Interviewer: What is the target, and where is the site?

Designer: It is a TetR-family transcriptional regulator from an unclassified Sphingomonas, possibly just one domain. The site is a largely helical surface rich in arginines. All structures and binding outcomes here are computed, not measured.

Interviewer: The target sequence is: MHGEPSLSAPSTALVRRDVREELLEAASALMTERDTLDLSLIDIGERAGANTAMVKYYFGNKEGLFVALLERDAQHTLEQLLRLLSMTIDPAEKMRRHLNGMLRTYFHRPYINRLLLQVLHHQSQERRQEIVDRFTRPLTEAYRQLIDEGVAAGLFRPLDPMFLYFQAVGICEQLFSARILLPTVFKVEQFDRSQQERFIAQTIDIFMAGIARTPPSAAEARSKALAADR

The starting design, an 87-residue minibinder, is: MSNIRLGDMTLDELQEIVAERADARSTEIIDRLADASPSERDALARELARRLAPSPDEADRIADALRELSAISPRAVYDDFVILTPA

Computed backbone of the complex, before any changes:
């Protein structure tokens, strides 16, 4: 006889995590710790305190788990970017906050871009298009909207949104795809907090300087002032 | 992505507070919360709540909401807020 368990009385602020979410967190943690997507279902199950049958039950196979992880992470990122775009702050500040958020996300989950690309490469054409339509296309459209807002406000120079999307991801993400270079070339095992903050600040400064509309020269400013005076 | 209840406020309300009131120091605290040990987490959440709140009563409500959110996932505060905050 299979009975439905009744809800226990809540007496503490305990939030019950389900096994599905624990498996996603286990995969995320292992990808981060090992700097690889090459994980076995056994490893993920052991990390979550579950067996491989539970992974197969919730996700079908490893690729289904990767899609589910991508969907969770991409949904959060997209929702927060759209909320940022709706705020009443100038477009340059929106871009700075977006880059800041992207960089901090990569420090915590360095696998995200690799996960996206692996999922897209390993899907059927139809399934790939579904993922693109739900997550990738809205994300790139958000870039277009932000760029258009900044150009209209006179804050950004004219920019191709597709090029800038690749440039923003590239300048922010390359460190994480190439993390093996830190210990091997630069003799750095990992960034401490101070190094993380400096890297973030310098990356944002470089990027924002590159997209900013060039201020008028002193001669141009003087010429405009004389015209406005009549 | 429902409007999760966190004590006396919703996640959307908490995100709006963070987006409107966080400064660079608040962003640093949020980022530290993502990596915080259980023993550090309560102190960081209380400090963040005090920076976001105009009064001690609101700080208590924000701290409670942050604690409930952190209980969902060790990275929950980070995932929901850092994109919205200033560098």
């Amino acid at each position: 006889m299979h009975g439905e368990p009744s809800l226990s009385a809540p007496s503490t602020a305990l939030v019950r995590r389900d096994v599905r979410e624990e498996l996603l967190e286990a995969a995320s943690a292992l990808m981060t710790e090992r700097d690889t997507l090459d994980l076995s279902l056994i490893d993920i199950g052991e990390r979550a305190g579950a067996n491989t049958a539970m992974v197969k039950y919730y996700f079908g196979n490893k690729e289904g788990l990767f899609v589910a992880l991508l969907e969770r992470d991409a949904q959060h990122t997209l929702e927060q970017l759209l909320r940022l775009l709706s705020m009443t702050i100038d477009p340059a500040e929106k871009m700075r906050r977006h880059l800041n958020g992207m960089l901090r996300t990569y420090f915590h989950r360095p696998y995200i871009n690799r996960l996206l690309l692996q999922v897209l490469h390993h899907q059927s054409q139809e399934r790939r298009q579904e993922i693109v339509d739900r997550f990738t296309r809205p994300l790139t459209e958000a870039y277009r909207q932000l760029i258009d807002e900044g150009v209209a406000a006179g804050l950004f120079r004219p920019l191709d949104p597709m090029f800038l999307y690749f440039q923003a991801v590239g300048i922010c993400e390359q460190l994480f795809s190439a993390r093996i270079l830190l210990p091997t070339v630069f003799k750095v095992e990992q960034f401490d907090r101070s190094q993380q903050e400096r890297f973030i600040a310098q990356t944002i400064d470089i990027f924002m300087a590159g997209i900013a509309r060039t201020p008028p020269s002193a001669a141009e400013a003087r010429s405009k002032a004389l015209a406005a005076d009549r | 992505m429902s409007n999760i209840r966190l004590g006396d406020m919703t996640l959307d309300e908490l995100q709006e507070i963070v987006a409107e009131r966080a400064d660079a120091r608040s962003t640093e605290i949020i980022d530290r919360l993502a990596d915080a040990s259980p023993s550090e987490r309560d102190a960081l959440a209380r400090e963040l709540a005090r920076r976001l709140a105009p009064s001690p009563d609101e700080a208590d409500r924000i701290a409670d909401a942050l604690r409930e959110l952190s209980a969902i996932s060790p990275r929950a505060v980070y995932d929901d807020f850092v994109i919205l905050t200033p560098a």

How do they meet?

Designer: In the binder's second helix, Asp31 forms salt bridges with target Arg104 and Arg193 and a hydrogen bond with His108. Its fifth helix, including Tyr78, Ile83 and Leu84, supplies much of the packing. This design is our baseline until a variant beats it.

Interviewer: What is predicted for binding when the binder takes p.Asp31Gln and p.Ile72Thr?

Designer: Decline. The variant has no reliable placement on the target. Neutral glutamine cannot keep Asp31's salt bridges, a plausible cause, though Ile72, which has no steady contact, changes too.

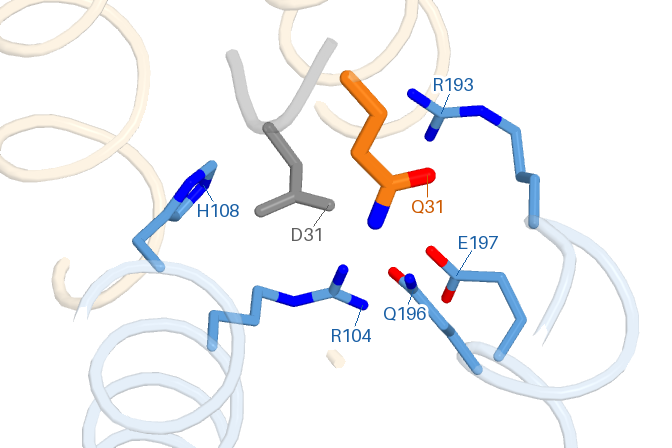
Binder p.Asp31Gln near target Arg104, His108 and Arg193, with the old side chain gray, the new one orange and target residues blue. Here and below, any dashes link polar atoms that lie close in one sampled model; a bond that most other predictions lack is treated as absent in the text.

Interviewer: What's the predicted effect of p.Asp31Tyr with p.Leu84His?

Designer: Negative, and the binding geometry is uncertain. The acid disappears, while a polar ring replaces a leucine resting against target Arg83 and Leu84. Either could be responsible.

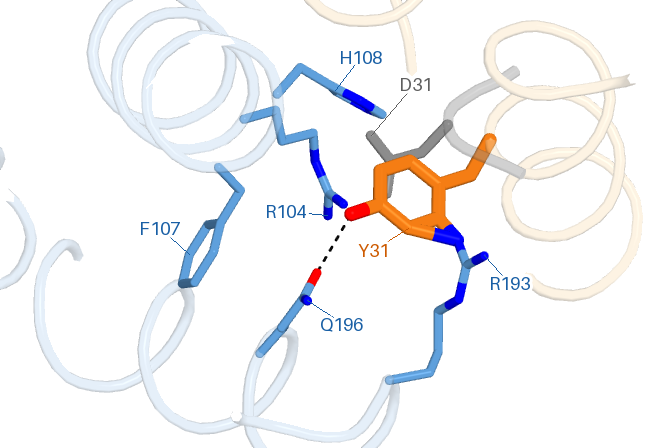
Binder p.Asp31Tyr near target Arg104, His108 and Arg193.

Interviewer: Should p.Ile83Val with p.Thr85Ile make the binder stick better?

Designer: No, predicted binding worsens, with no dependable pose. Ile83 lies against target Gln80 and Gly101, and the smaller valine may fill that space less well. Thr85, which only grazes target Arg97 and Asn100, could also matter.

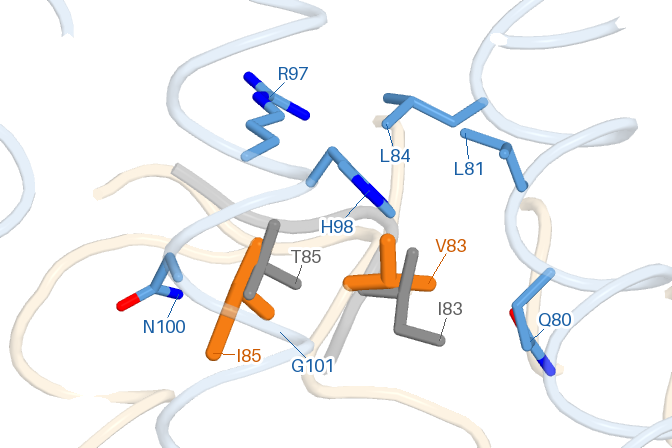
Binder p.Ile83Val and p.Thr85Ile near target Gln80, Arg97, Asn100 and Gly101.

Interviewer: Does a variant with p.Asp31Asn and p.Leu84Phe retain less affinity than the baseline?

Designer: Yes, less is predicted, and its placement is unclear. Asparagine has nearly aspartate's shape without the charge, which hints that charge matters at binder position 31. The bulkier residue at 84 prevents a clean test.

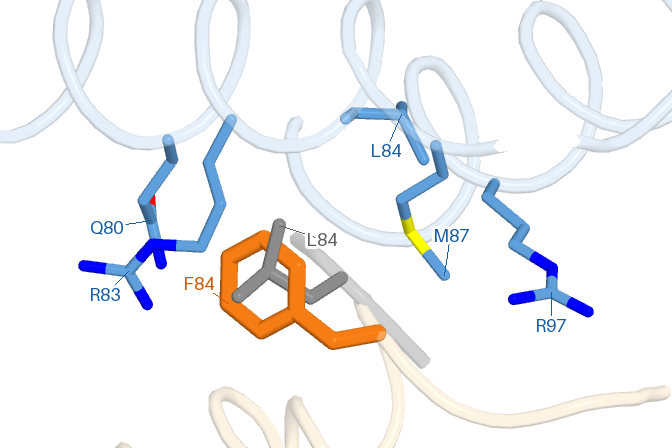
Binder p.Leu84Phe near target Gln80, Arg83 and Leu84.

Interviewer: With p.Ala71Ile, p.Asp80Gly and p.Leu84Tyr, is tighter binding expected?

Designer: No, weaker, without a trustworthy pose. Ala71 has no steady contact, and Asp80 just brushes target His76 and Gln80. Glycine may loosen the fifth helix, or tyrosine may fit poorly in leucine's place.

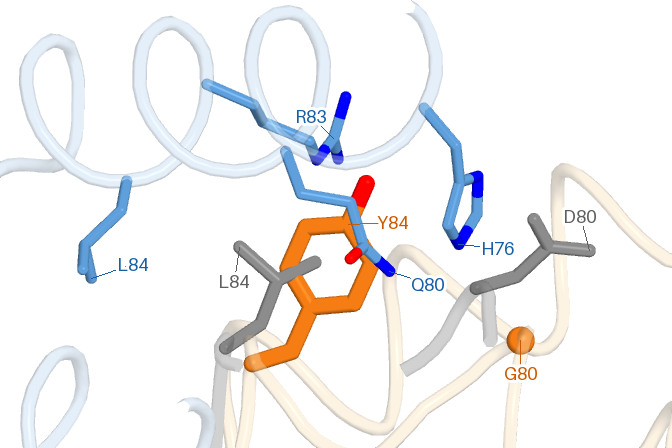
Binder p.Leu84Tyr and p.Asp80Gly near target His76, Gln80, Arg83 and Leu84.

Interviewer: Would p.Asp31Tyr, p.Ala34Thr and p.Leu84Trp be expected to raise or lower binding?

Designer: Lower it, most likely, and no convincing arrangement emerges. Three contact positions change together: the acid goes, the alanine against target His108 grows, and leucine becomes a large double ring. None can be singled out.

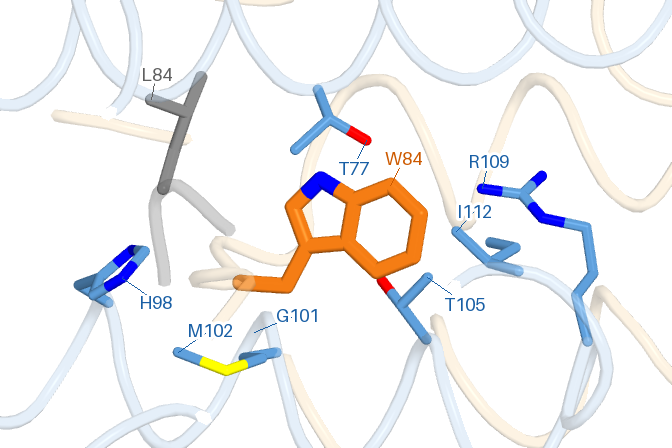
Binder p.Leu84Trp, laid onto the earlier design's pose, near target Thr77, His98, Gly101 and Met102.

Interviewer: Give me a one-word prediction for p.Arg32Gln, p.Ala71Ser and p.Ile72Leu.

Designer: Decline. The pose is again uncertain. Arg32 only skims target Arg193 and the other two have no steady partners, so the contacts don't explain it.

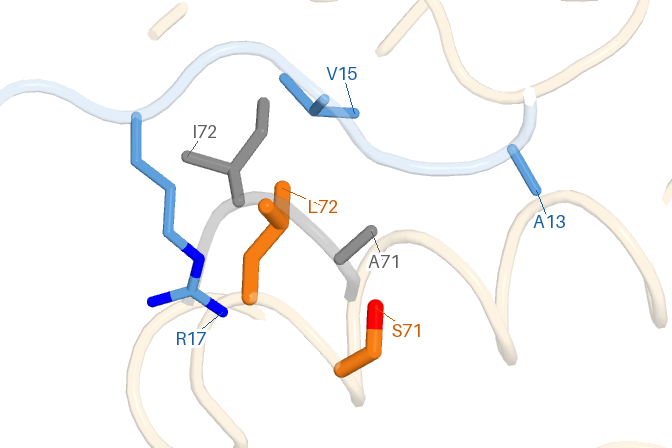
Binder p.Ile72Leu and p.Ala71Ser near target Ala13, Val15 and Arg17.

Interviewer: What's the predicted effect of p.Asp80Asn with p.Ile83Tyr?

Designer: Positive, by a large margin. Where isoleucine reaches target Gln80 and Gly101, tyrosine also reaches Thr77, His98 and Met102. Binder residues 81 to 83 gain backbone hydrogen bonds with target Gln80, though the contact between the two Leu84 residues goes. Asn80 stays as peripheral as Asp80, so I infer that the ring helps by filling space beside the target's tiny glycine, although it isn't tested alone. Both substitutions enter the baseline.

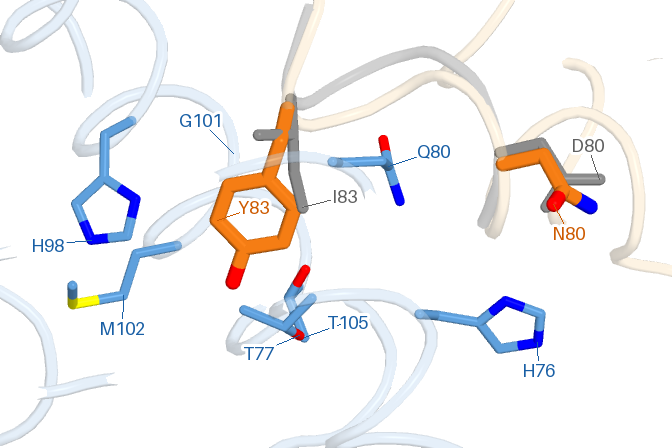
Binder p.Ile83Tyr and p.Asp80Asn near target Thr77, Gln80, His98, Gly101 and Met102.

Interviewer: Would p.Tyr78Asn, p.Phe81Tyr and p.Tyr83Phe make it stick better?

Designer: No, predicted binding is far worse. Tyr78 lies against target Arg104 and His108 and hydrogen-bonds to Arg104 and Thr105, whereas asparagine hardly reaches the surface. Phe83 loses target Thr77, Tyr81 loses the backbone bond with Gln80, and binder Ala19 loses its bond with Arg97. Reduced packing may contribute, but the causes are entangled.

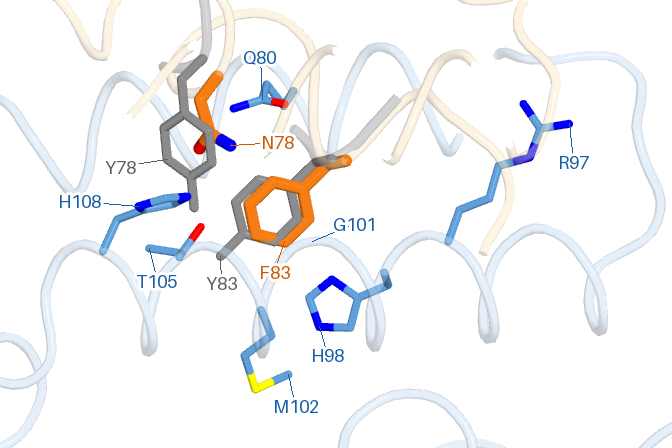
Binder p.Tyr83Phe and p.Tyr78Asn near target Gln80, His98, Thr105 and His108.

Interviewer: Does p.Ala19Ser with p.Asp79Arg retain less affinity?

Designer: Yes, by prediction. Ser19 keeps alanine's contacts with target Met87 and Arg97. Arg79 gains salt bridges with target Glu21 and Glu25, but gives up Asp79's bridge with Arg109 and backbone bond with Gln80. It also puts positive charge near target Arg72 and Arg109, so the reversal looks the likelier cause.

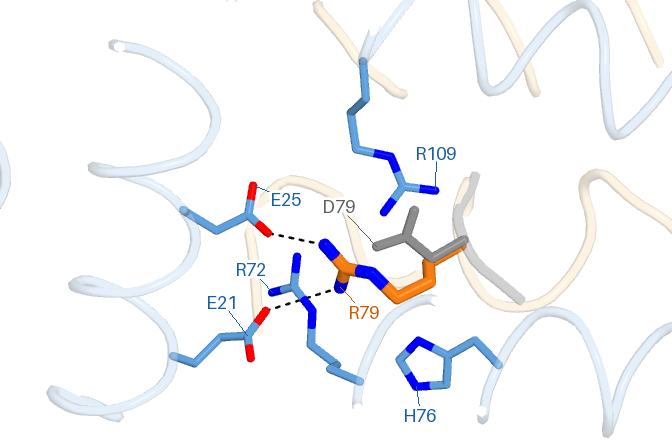
Binder p.Asp79Arg near target Glu21, Glu25, Arg72 and Arg109.

Interviewer: Is binding expected to tighten with p.Ala19Met and p.Ala34Val?

Designer: No, the prediction is essentially unchanged. Met19 adds contact with target Arg83 but loses the backbone bond with Arg97. Val34 meets target His108 as alanine does, and the two Leu84 residues touch again. Gains and losses may cancel, and the baseline stays.

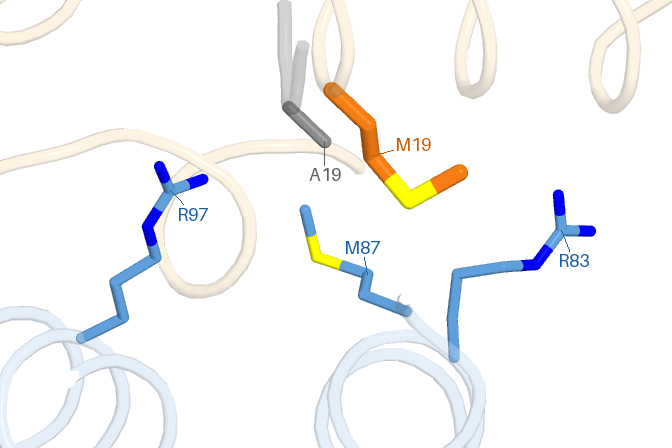
Binder p.Ala19Met near target Arg83, Met87 and Arg97.

Interviewer: Would p.Arg75Thr with p.Leu84Phe raise or lower predicted binding?

Designer: Lower it, most likely. Thr75 replaces a like-charge encounter with target Arg109 by a hydrogen bond, but gives up arginine's packing and backbone bond at His108. Phe84 adds contact with target Leu84. Elsewhere, binder Asp35 gains a bridge with Arg193 and Ala19 loses its Arg97 bond. Either substitution could carry the cost.

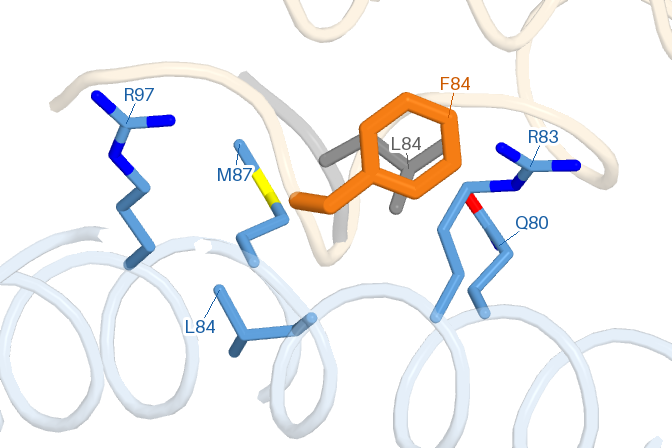
Binder p.Leu84Phe near target Gln80, Arg83, Leu84 and Arg97.

Interviewer: What is predicted for p.Glu20Lys, p.Ala63Leu and p.Tyr78His?

Designer: Improvement, and all three join the baseline. His78 keeps only the packing against target His108, so tyrosine's hydrogen bonds appear dispensable. Positions 20 and 63 have no steady target contact before or after. The contacts don't account for this gain.

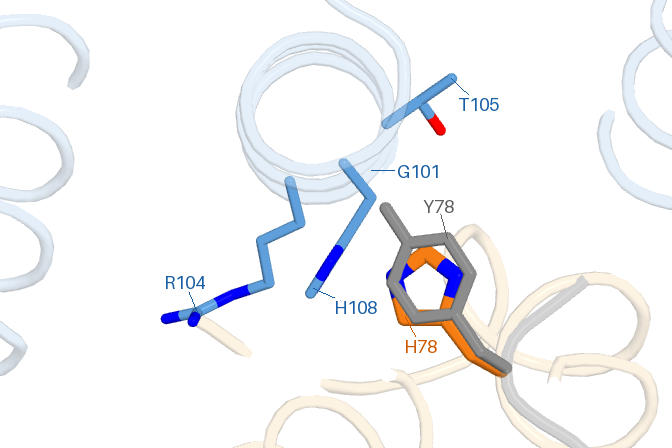
Binder p.Tyr78His near target Arg104, Thr105 and His108.

Interviewer: And the predicted effect of p.Glu28Asp with p.Ile30Val?

Designer: Positive. Glu28 has no steady partner, but the shorter aspartate forms a salt bridge with target Arg193, despite nearby Glu197. Position 30 stays off the interface. Binder Ala19 and Ala87 gain contact with target Arg83 and Arg96 respectively, while binder Arg32 comes near the like-charged Arg193. The bridge is a plausible reason, though not isolated. Both substitutions carry forward.

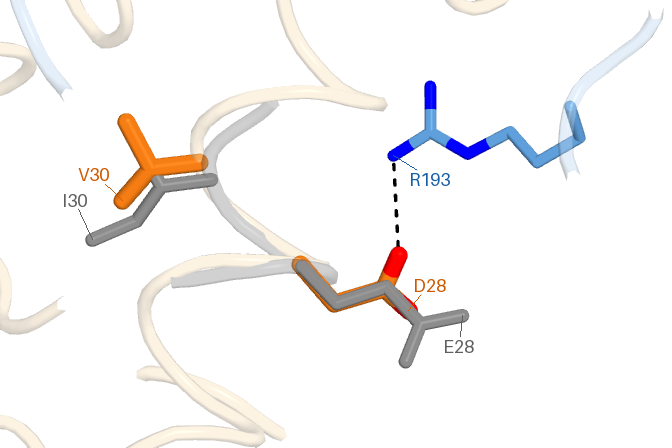
Binder p.Glu28Asp and p.Ile30Val with target Arg193.

Interviewer: Should p.Pro38Ala with p.Leu66Met help it stick?

Designer: No, predicted binding stays roughly where it is. Neither position, in the third and fourth helices, steadily touches the target in either form. The Leu84 pair regains contact, and binder Arg75 loses its bond to the target's His108 backbone. The baseline holds.

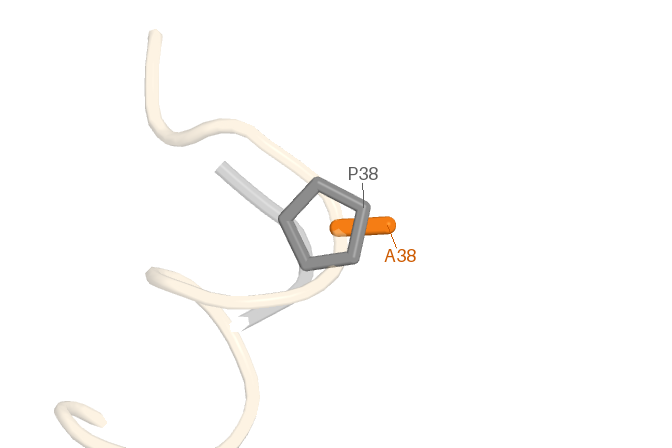
Binder p.Pro38Ala, with no target residue close enough to draw.

Interviewer: Does a variant with p.Ala43Arg, p.Ala45Gln and p.Ile72Gln retain less affinity?

Designer: No, about the same is predicted, so it isn't adopted. Positions 43 and 45 stay clear of the target, and Gln72 grazes target Glu21 as isoleucine does. That probably leaves the interface little changed.

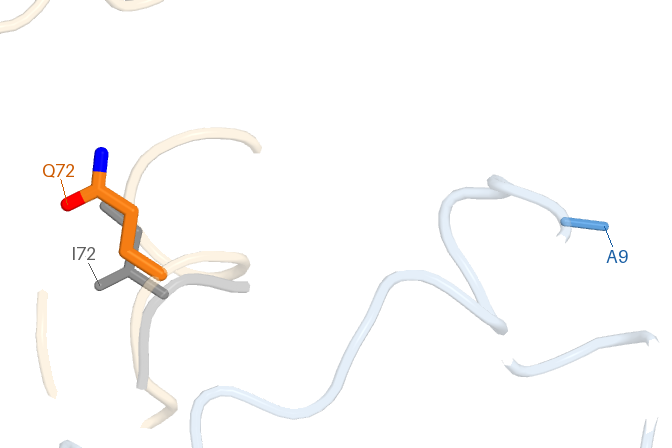
Binder p.Ile72Gln near target Ala9.

Interviewer: Which design is best overall?

Designer: The one carrying p.Glu20Lys, p.Glu28Asp, p.Ile30Val, p.Ala63Leu, p.Tyr78His, p.Asp80Asn and p.Ile83Tyr. It is predicted to bind far better than the start, with a confidently modelled interface.

Its sequence is: MSNIRLGDMTLDELQEIVAKRADARSTDIVDRLADASPSERDALARELARRLAPSPDEADRILDALRELSAISPRAVHDNFVYLTPA

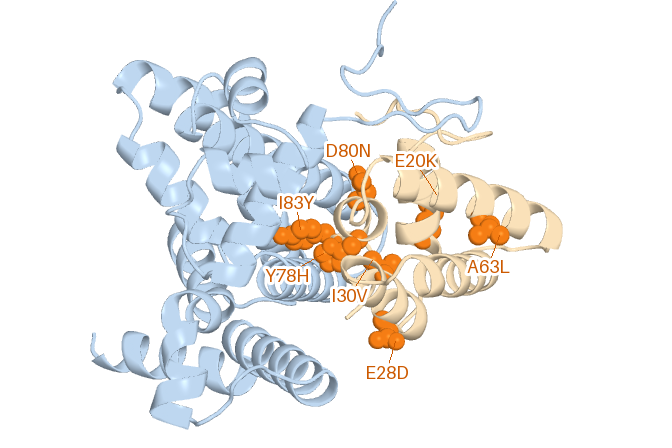
The whole final complex, with the target pale blue, the binder pale orange and side chains that differ from the start as orange spheres.

Interviewer: What does this target want from a binder?

Designer: Every round changes several residues, so these are inferences. The predictions favor tyrosine at binder position 83, filling the space among target Thr77, Gln80, His98, Gly101 and Met102. They favor aspartates facing the target's arginines: 31 at Arg104 and Arg193, 28 at Arg193, and 79 at Arg109. Around target His108, they favor keeping binder Arg75 and a ring at 78, where histidine suffices. Leucine remains the choice at 84, beside target Gln80 and Arg83.

They disfavor removing the charge at 31, reversing it at 79, shrinking 83, or putting a ring at 84. Every variant with one of those changes is predicted to bind worse than its baseline.